# Nanobody variants against an Acidobacteriota cupin

The target is a Cupin 2 conserved barrel domain protein from Acidobacteriota, and the sequence used may represent a single domain.

Target sequence: MTKFFARLALVASVSAGSLAAQTALPPVTNDTVDRRTSAEIEKQAAELLKIAKEKPDGMGGVTLERYPGHLTMLTVRTKSGGGEMHKHFNDFFIVISGEANVLTGGTIPDAKEGANGEVRGSSVVGGVDHLIRKGDVLHISPGINHQTTVKPGTVFTYYVIKVEEPKS

The starting binder was a nanobody (VHH) of 115 residues.

Starting sequence: QLQLVESGGGLVQAGGSMRLSCAASRNIVFNAVGWHRQAPGKQRELVAKISQRRTYYADSVKGRFTISRDNTKNTVYLQMNSLKVEDTAVYYCAARLYDFEPPYWGQGTQVTVSS

Folding the sequences together gives this model.
């Protein structure tokens, strides 16, 4: 019998801009219905909050499902995010609980571009401020700089739909 | 951090059955968990995956393998029936606690199917 291969501590190279590449699985077909109740979402958000409290960036997030051309996520923040811009994705934020201020536009002074059109930095300077709270929906088109800020000591929970723009 | 420990491997005759377990050091009820395998000289391949709402199986094992989870034990199982010599490999489980991180892997468990 062949020997056991030694366990490899594989760190898959995950580019910041390649959401689809983080898994080896194909997207589901569009022949299913995915109903999630508010109680299920609240229960999952409580688990993500535990993760957010452990992480230096204060964020717990999970992909709920992947479809052709889009994916759904649930995200909990205990700290503000950095500056972000996605060249190839729309973001739809649907607030489940808490509130956040989302700066849009402006500049990311320390911007660094990673793979697949993902741009990140520490902050957004300037731009337009949008207070969003439970029940609000915010759509951020591809190419728009944004930063999600959260008041210290509070928890912000939101559903995210990321919709891929066709490549030009 | 997340630690994953596979168990349940060993030697089994072709046509037999075996169940692998992947025990997690913390709650993974909402995380996608995959079983992968690597035969000698071959690339590691995804065998089965369980997410919150669906399961996936590679064509080579569909109908013979079943992935399931017991959320009260933070454990994911791979039931392998009608085993073939070609199923001989080291089997690994993998999961993420947080999207945008690399997955955590277990150390693997050897499955050997004799003819």
């Amino acid at each position: 019998m062949t020997k056991f291969f030694a366990r490899l501590a594989l760190v898959a190279s995950v580019s910041a801009g390649s959401l689809a590449a983080q898994t080896a699985l194909p997207p589901v077909t569009n022949d299913t219905v995915d109903r999630r109740t508010s109680a299920e979402i609240e229960k999952q958000a409580a688990e993500l909050l535990k993760i957010a409290k452990e992480k230096p960036d204060g964020m717990g997030g999970v992909t709920l499902e992947r479809y052709p051309g889009h994916l759904t996520m649930l995200t909990v923040r205990t700290k503000s995010g950095g500056g972000e811009m996605h060249k190839h994705f729309n973001d739809f934020f649907i607030v489940i609980s808490g509130e956040a201020n989302v700066l849009t536009g402006g500049t990311i002074p320390d911007a660094k571009e990673g793979a697949n059109g993902e741009v990140r930095g520490s902050s957004v300077v300037g731009g337009v401020d949008h207070l969003i709270r439970k029940g609000d929906v915010l759509h951020i088109s591809p190419g728009i700089n944004h930063q999600t800020t959260v008041k210290p000591g509070t928890v912000f929970t939101y559903y995210v739909i990321k919709v891929e723009e066709p490549k030009s | 951090q997340l630690q994953l420990v596979e168990s349940g491997g060993g030697l089994v005759q072709a046509g037999g059955s075996m169940r692998l377990s992947c025990a997690a050091s913390r709650n993974i009820v909402f995380n996608a968990v995959g079983w992968h395998r690597q035969a000698p000289g071959k690339q590691r391949e995804l065998v089965a995956k369980i997410s919150q709402r669906r399961t996936y199986y590679a064509d080579s094992v569909k109908g013979r393998f079943t992935i399931s989870r017991d959320n009260t034990k933070n454990t994911v199982y791979l039931q392998m029936n009608s085993l073939k010599v070609e199923d001989t490999a080291v089997y690994y489980c993998a999961a993420r606690l947080y999207d945008f991180e690399p997955p955590y892997w277990g150390q693997g468990t050897q499955v050997t199917v004799s003819s």

The site spanned a target helix from Glu40 to Glu54, a strand from Met59 to Arg66 with its neighbours, and loops around Leu25 and Arg36. Residues are numbered sequentially along each chain, without an antibody scheme. All structures and all effects on binding were computed rather than measured. Each round was compared with the working design, meaning the best variant up to that point.

## CDR1 against the target helix

In round 1, the F30S variant showed reduced predicted binding to the target. Binder Phe30, in CDR1, had rested against Lys43, Gln44 and Glu47 of the target helix. The serine variant could not be placed reliably, so its contacts were unknown, but a small polar side chain probably covered too little of that surface. Phe30 stayed.

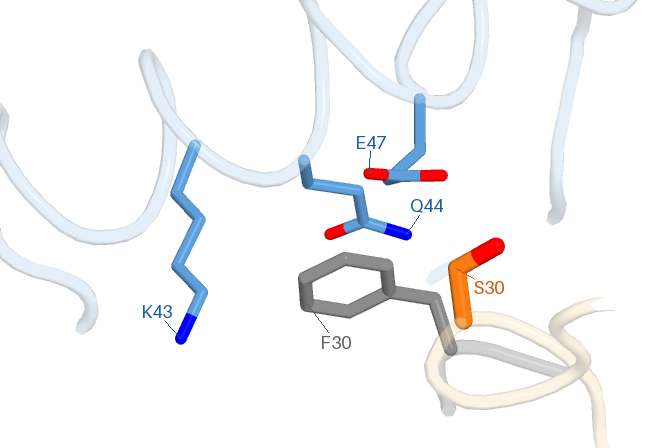
F30S is overlaid on the earlier design's pose, with the old side chain gray, the new one orange, and target Lys43, Gln44 and Glu47 blue. In every panel, a dashed line is a polar contact in that particular model; a bond that most other predictions lack is treated as absent in the text.

In round 2, the binder was changed by F30L, and what followed was an enhancement of predicted binding. The pose shifted, with Leu30 lying against target Gln44 and Leu48, while binder Tyr98 gained contact with target Val62. Leucine may have fitted beside the nonpolar Leu48 better than a flat ring could. F30L entered the working design.

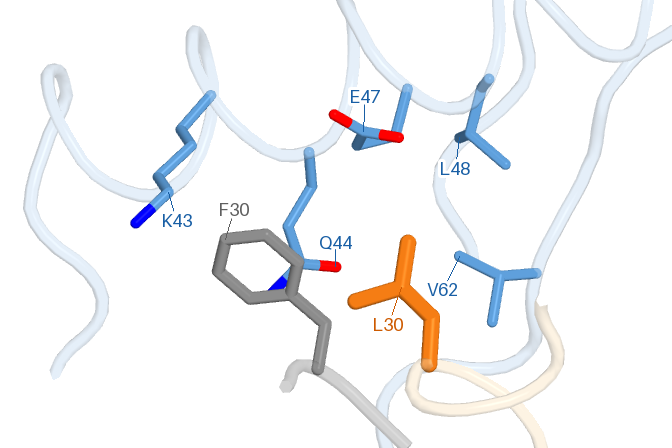
F30L is shown with target Lys43, Gln44, Glu47, Leu48 and Val62.

## CDR3 and CDR2 along the target strands

Predicted binding after E101I, in round 3, was about the same. Binder Glu101, in CDR3, had paired with target Lys55 at the start, but in the working design it only grazed Met59. Isoleucine found no lasting contact in the shifted pose, so apparently little was lost or gained. Glu101 was retained.

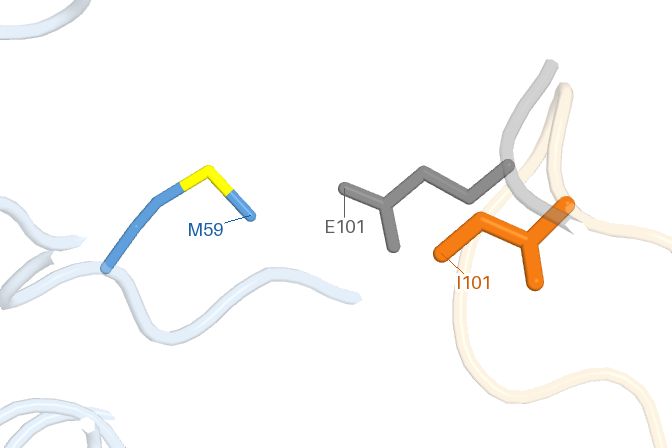
E101I is shown with target Met59.

Round 4 evaluated F100M, and the result was modelled to bind about as tightly as the working design. Binder Phe100 had lain against target Leu71, Glu118 and Lys162. As the pose moved, methionine kept the latter two and exchanged Leu71 for Phe89. One hydrophobic side chain seemed to stand in for another, and the substitution was not kept.

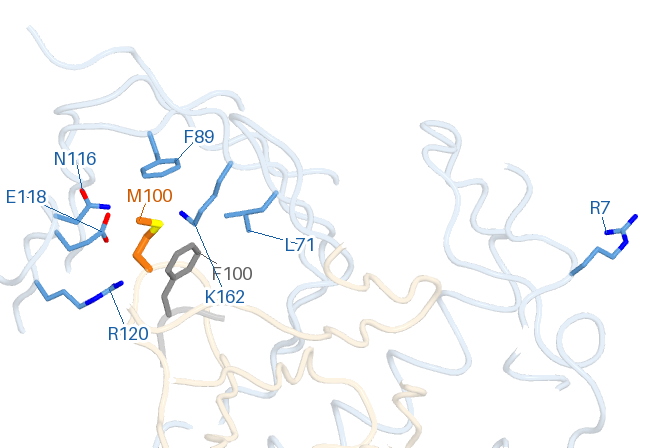
F100M is shown with target residues including Leu71, Phe89, Glu118 and Lys162.

The R54K variant of round 5 showed essentially unchanged predicted binding. Binder Arg54, in CDR2, had formed a salt bridge with target Glu65, whereas lysine lay against Thr29, Thr32 and Glu65 without one. In the altered pose, binder Asn27 gained a hydrogen bond to target Glu47 and binder Tyr98 left target Val62. These changes may have cancelled out, and Arg54 stayed.

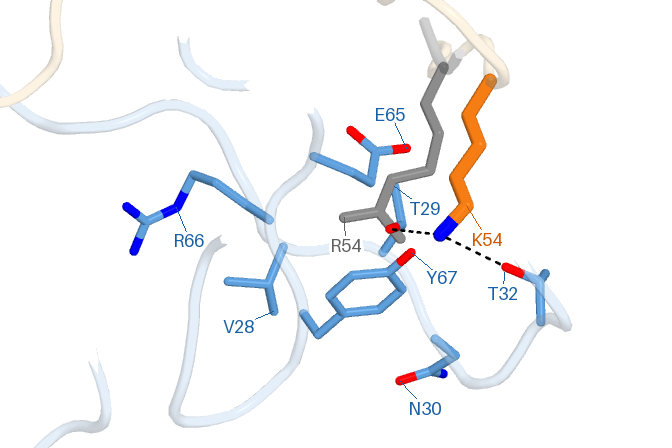
R54K is shown with target residues including Thr29, Thr32 and Glu65.

## CDR1 and CDR3 around target Val62

Round 6 changed the binder by N31Y, and a large enhancement of predicted binding followed. Binder Asn31, in CDR1, had only brushed target Val62, and tyrosine made no consistent contact, so the position's own contacts did not explain the result.

The pose did shift. Binder Arg54 gained contact with target Leu25 and a hydrogen bond to the Pro26 backbone, and binder Arg96 gained a hydrogen bond to target Thr23. The ring may therefore have acted indirectly, by changing how the loops were seated. N31Y joined F30L in the working design.

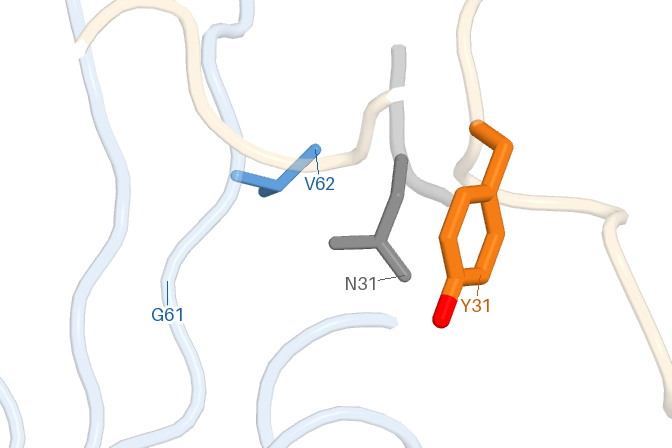
N31Y is shown with target Gly61 and Val62.

Computed binding after L97Q, in round 7, was about the same. Binder Leu97, in CDR3, had touched target Ile51 and Val62 and made a backbone-to-backbone hydrogen bond with Thr63. Glutamine kept the Val62 and Thr63 contacts but traded Ile51 for a hydrogen bond to the Gly61 backbone.

The accompanying shift added hydrogen bonds to target Thr63 and Glu65, while its losses included the salt bridge to target Glu54 and binder Leu30's contact with target Leu48. The exchange appeared even, and Leu97 stayed.

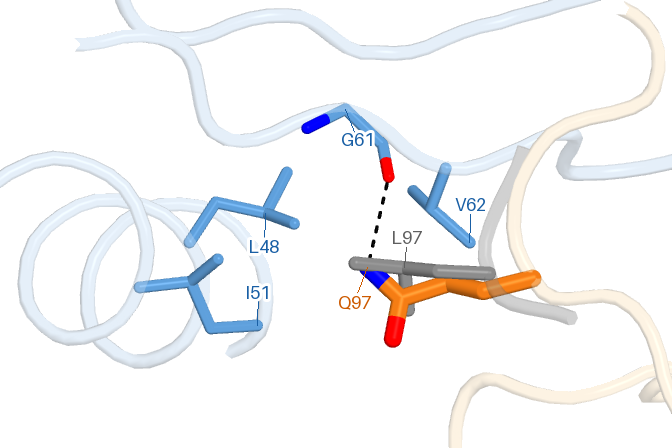
L97Q is shown with target Leu48, Ile51, Gly61 and Val62.

Round 8 evaluated L30T, which was predicted to bind far more loosely than the working design. Binder Leu30 had sat against target Gln44 and Leu48, while threonine, in a shifted pose, only skimmed Gln44, Glu47 and Val62. Together with the serine result, this suggested that position 30 needed a hydrophobic side chain long enough to reach the helix. Leu30 was retained.

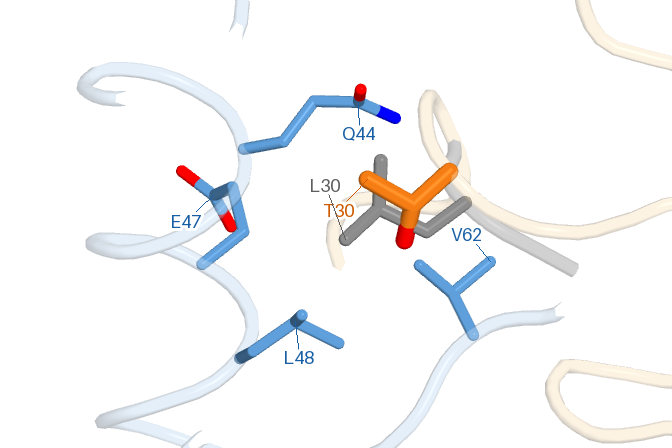
L30T is shown with target Gln44, Glu47, Leu48 and Val62.

## Aromatic side chains of CDR3

In round 9, the F100Q variant showed roughly unchanged predicted binding. Binder Phe100 had been resting on target Leu71 and Lys162, and glutamine made only glancing contact with Arg120 and Lys162. Since both methionine and glutamine were tolerated, the ring's packing probably contributed little. The working design kept Phe100.

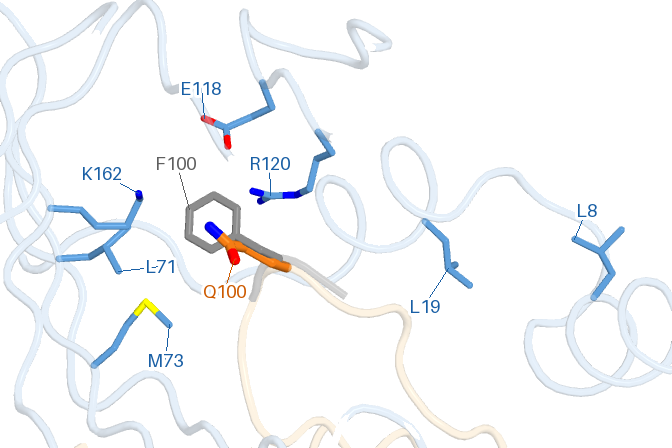
F100Q is shown with target residues including Leu71, Arg120 and Lys162.

Round 10 changed the binder by Y104I, with no net effect on predicted binding. Neither side chain held a persistent target contact, which likely explained the tolerance. Binder Arg96 gained a hydrogen bond to the backbone of target Thr23 without evident benefit, and Tyr104 stayed.

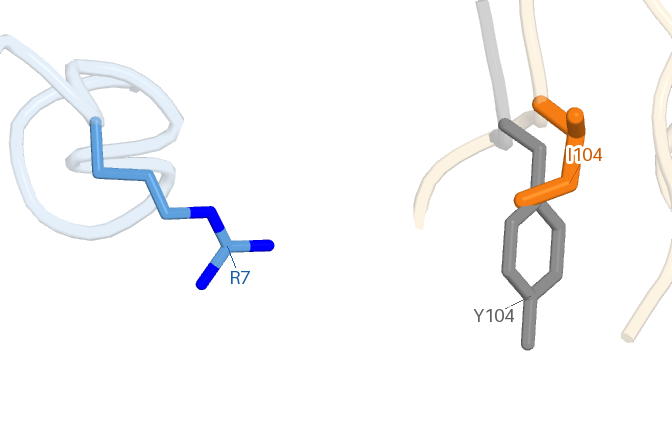
Y104I is shown with target Arg7.

## CDR2 beside target Arg36 and Glu40

Predicted binding after Q52R, in round 11, was far weaker. Binder Gln52 had hydrogen-bonded to target Arg36 and Gln44, whereas arginine merely brushed Glu40 and Gln44. A glutamine amide can both accept and donate hydrogen bonds. Arginine's side chain cannot accept one from Arg36 and may also have been repelled by it. Gln52 was retained.

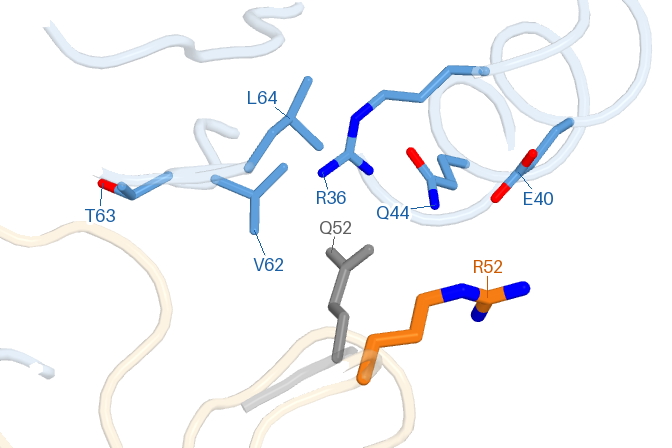
Q52R is shown with target residues including Arg36, Glu40 and Gln44.

Round 12 evaluated R53E, and the variant was modelled as a far looser binder than the working design. Binder Arg53 had formed a salt bridge with target Glu40, hydrogen-bonded to the Arg35 backbone and lain against Arg36 despite their like charges. Glutamate held none of these contacts, and the shifted pose also separated binder Arg54 from target Leu25 and Pro26. Repulsion from target Glu40 and nearby Asp34 plausibly outweighed any attraction to Arg36. Arg53 stayed.

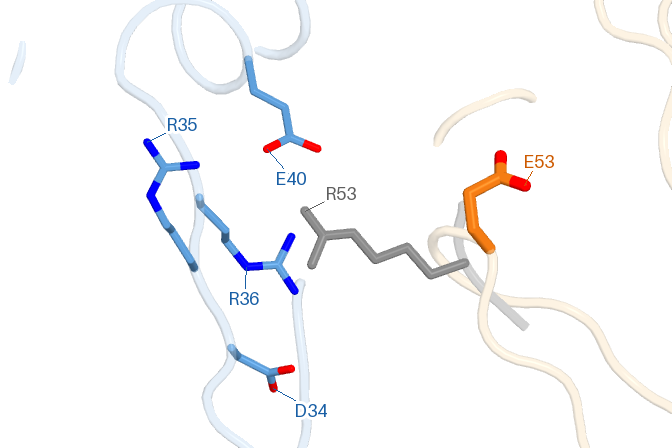
R53E is shown with target Asp34, Arg35, Arg36 and Glu40.

## The Thr63 strand and the end of the target helix

The L97Y and D99S variant of round 13 showed greatly reduced predicted binding. Binder Tyr97 kept the backbone hydrogen bond with target Thr63 but lost leucine's packing against Ile51 and Val62. Binder Ser99 hydrogen-bonded to target Thr63 and Arg66, but could not reproduce aspartate's salt bridge with Arg66. The pose moved, and contacts with target Thr23 and Leu25 were lost too. The bulky ring, the missing charge or both could have been responsible, and neither substitution was kept.

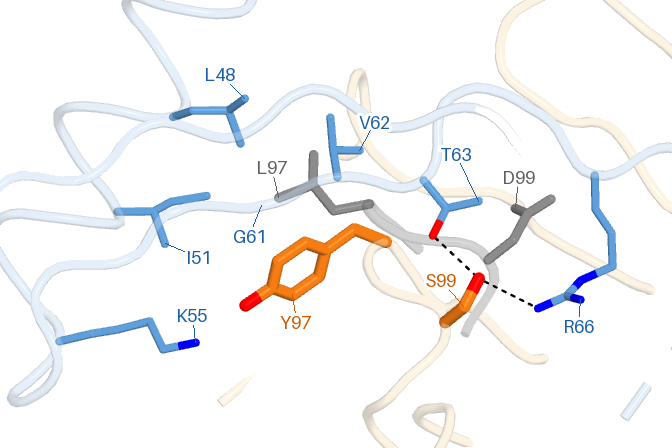
L97Y and D99S are shown with target residues including Ile51, Val62, Thr63 and Arg66.

Round 14 changed the binder by R26W, with no net effect on computed binding. Binder Arg26, in CDR1, had formed a salt bridge with target Glu54, and tryptophan found no stable partner. In the new pose, binder Arg54 and Leu97 lost some contacts, while binder Leu46, Ser51 and Asp99 gained contacts with target Leu25, Glu65 and Thr63, respectively. The salt bridge thus seemed dispensable or readily compensated. Arg26 remained.

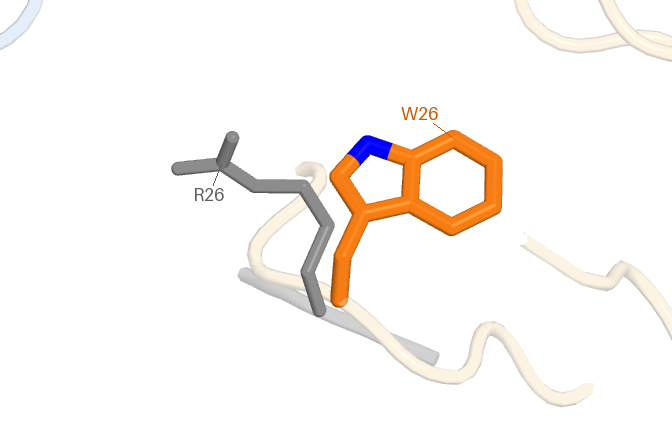
R26W is shown with the old binder overlaid on the new pose and no target residue near enough to draw.

Predicted binding after L97T and Y98N, in round 15, was stronger. Binder Thr97 kept the contacts with target Val62 and Thr63, gave up Ile51 and added a hydrogen bond to the Gly61 backbone. Binder Asn98 only skimmed target Met59, Gly61 and Met73, where tyrosine had packed, along with Thr63. With the shift in pose, binder Tyr31 settled against target Ile51, although binder Trp105 left target Thr23 and binder Glu101 approached the like-charged target Asp57.

Glutamine at position 97 had also bonded to Gly61 without benefit, so that bond alone was an unlikely explanation. Neither substitution was tested separately, and both were carried forward.

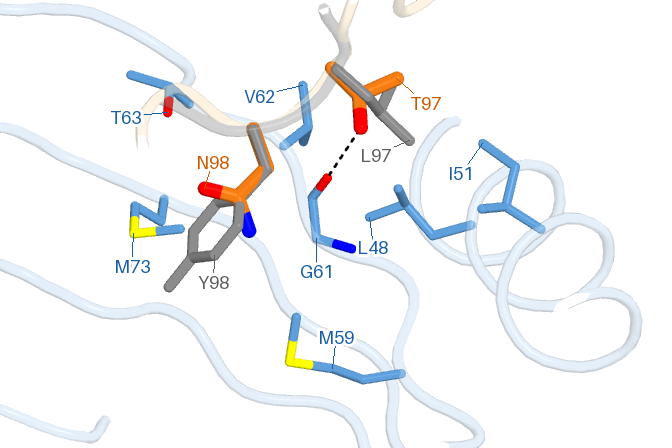
L97T and Y98N are shown with target residues including Ile51, Met59, Gly61, Val62, Thr63 and Met73.

## The interface as a whole

The best design carried F30L, N31Y, L97T and Y98N. It was predicted to bind far better than the starting nanobody, and its interface was modelled with confidence.

Final sequence: QLQLVESGGGLVQAGGSMRLSCAASRNIVLYAVGWHRQAPGKQRELVAKISQRRTYYADSVKGRFTISRDNTKNTVYLQMNSLKVEDTAVYYCAARTNDFEPPYWGQGTQVTVSS

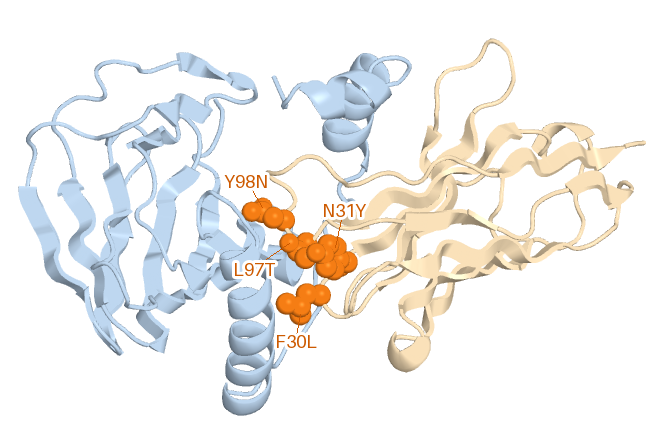
The whole final complex is shown with the target pale blue, the binder pale orange and the side chains that differ from the start as orange spheres.

At the target helix, the predictions favored leucine at binder position 30, against target Gln44 and Leu48, and tyrosine at 31, whose benefit may have been partly indirect. In CDR2 they favored a neutral amide at 52 for target Arg36 and Gln44, and arginine at 53 for target Asp34 and Glu40. Along the strand, they favored a CDR3 backbone bonded to target Thr63, with binder Thr97 and Asn98 taken as a pair. Binder Asp99 opposite target Arg66 looked worth keeping, though its contribution was never isolated.

Binder positions 26, 54, 100, 101 and 104 tolerated the substitutions tried, without gain. The predictions disfavored small polar residues at 30, arginine at 52, a negative charge at 53, and tyrosine at 97 combined with serine at 99.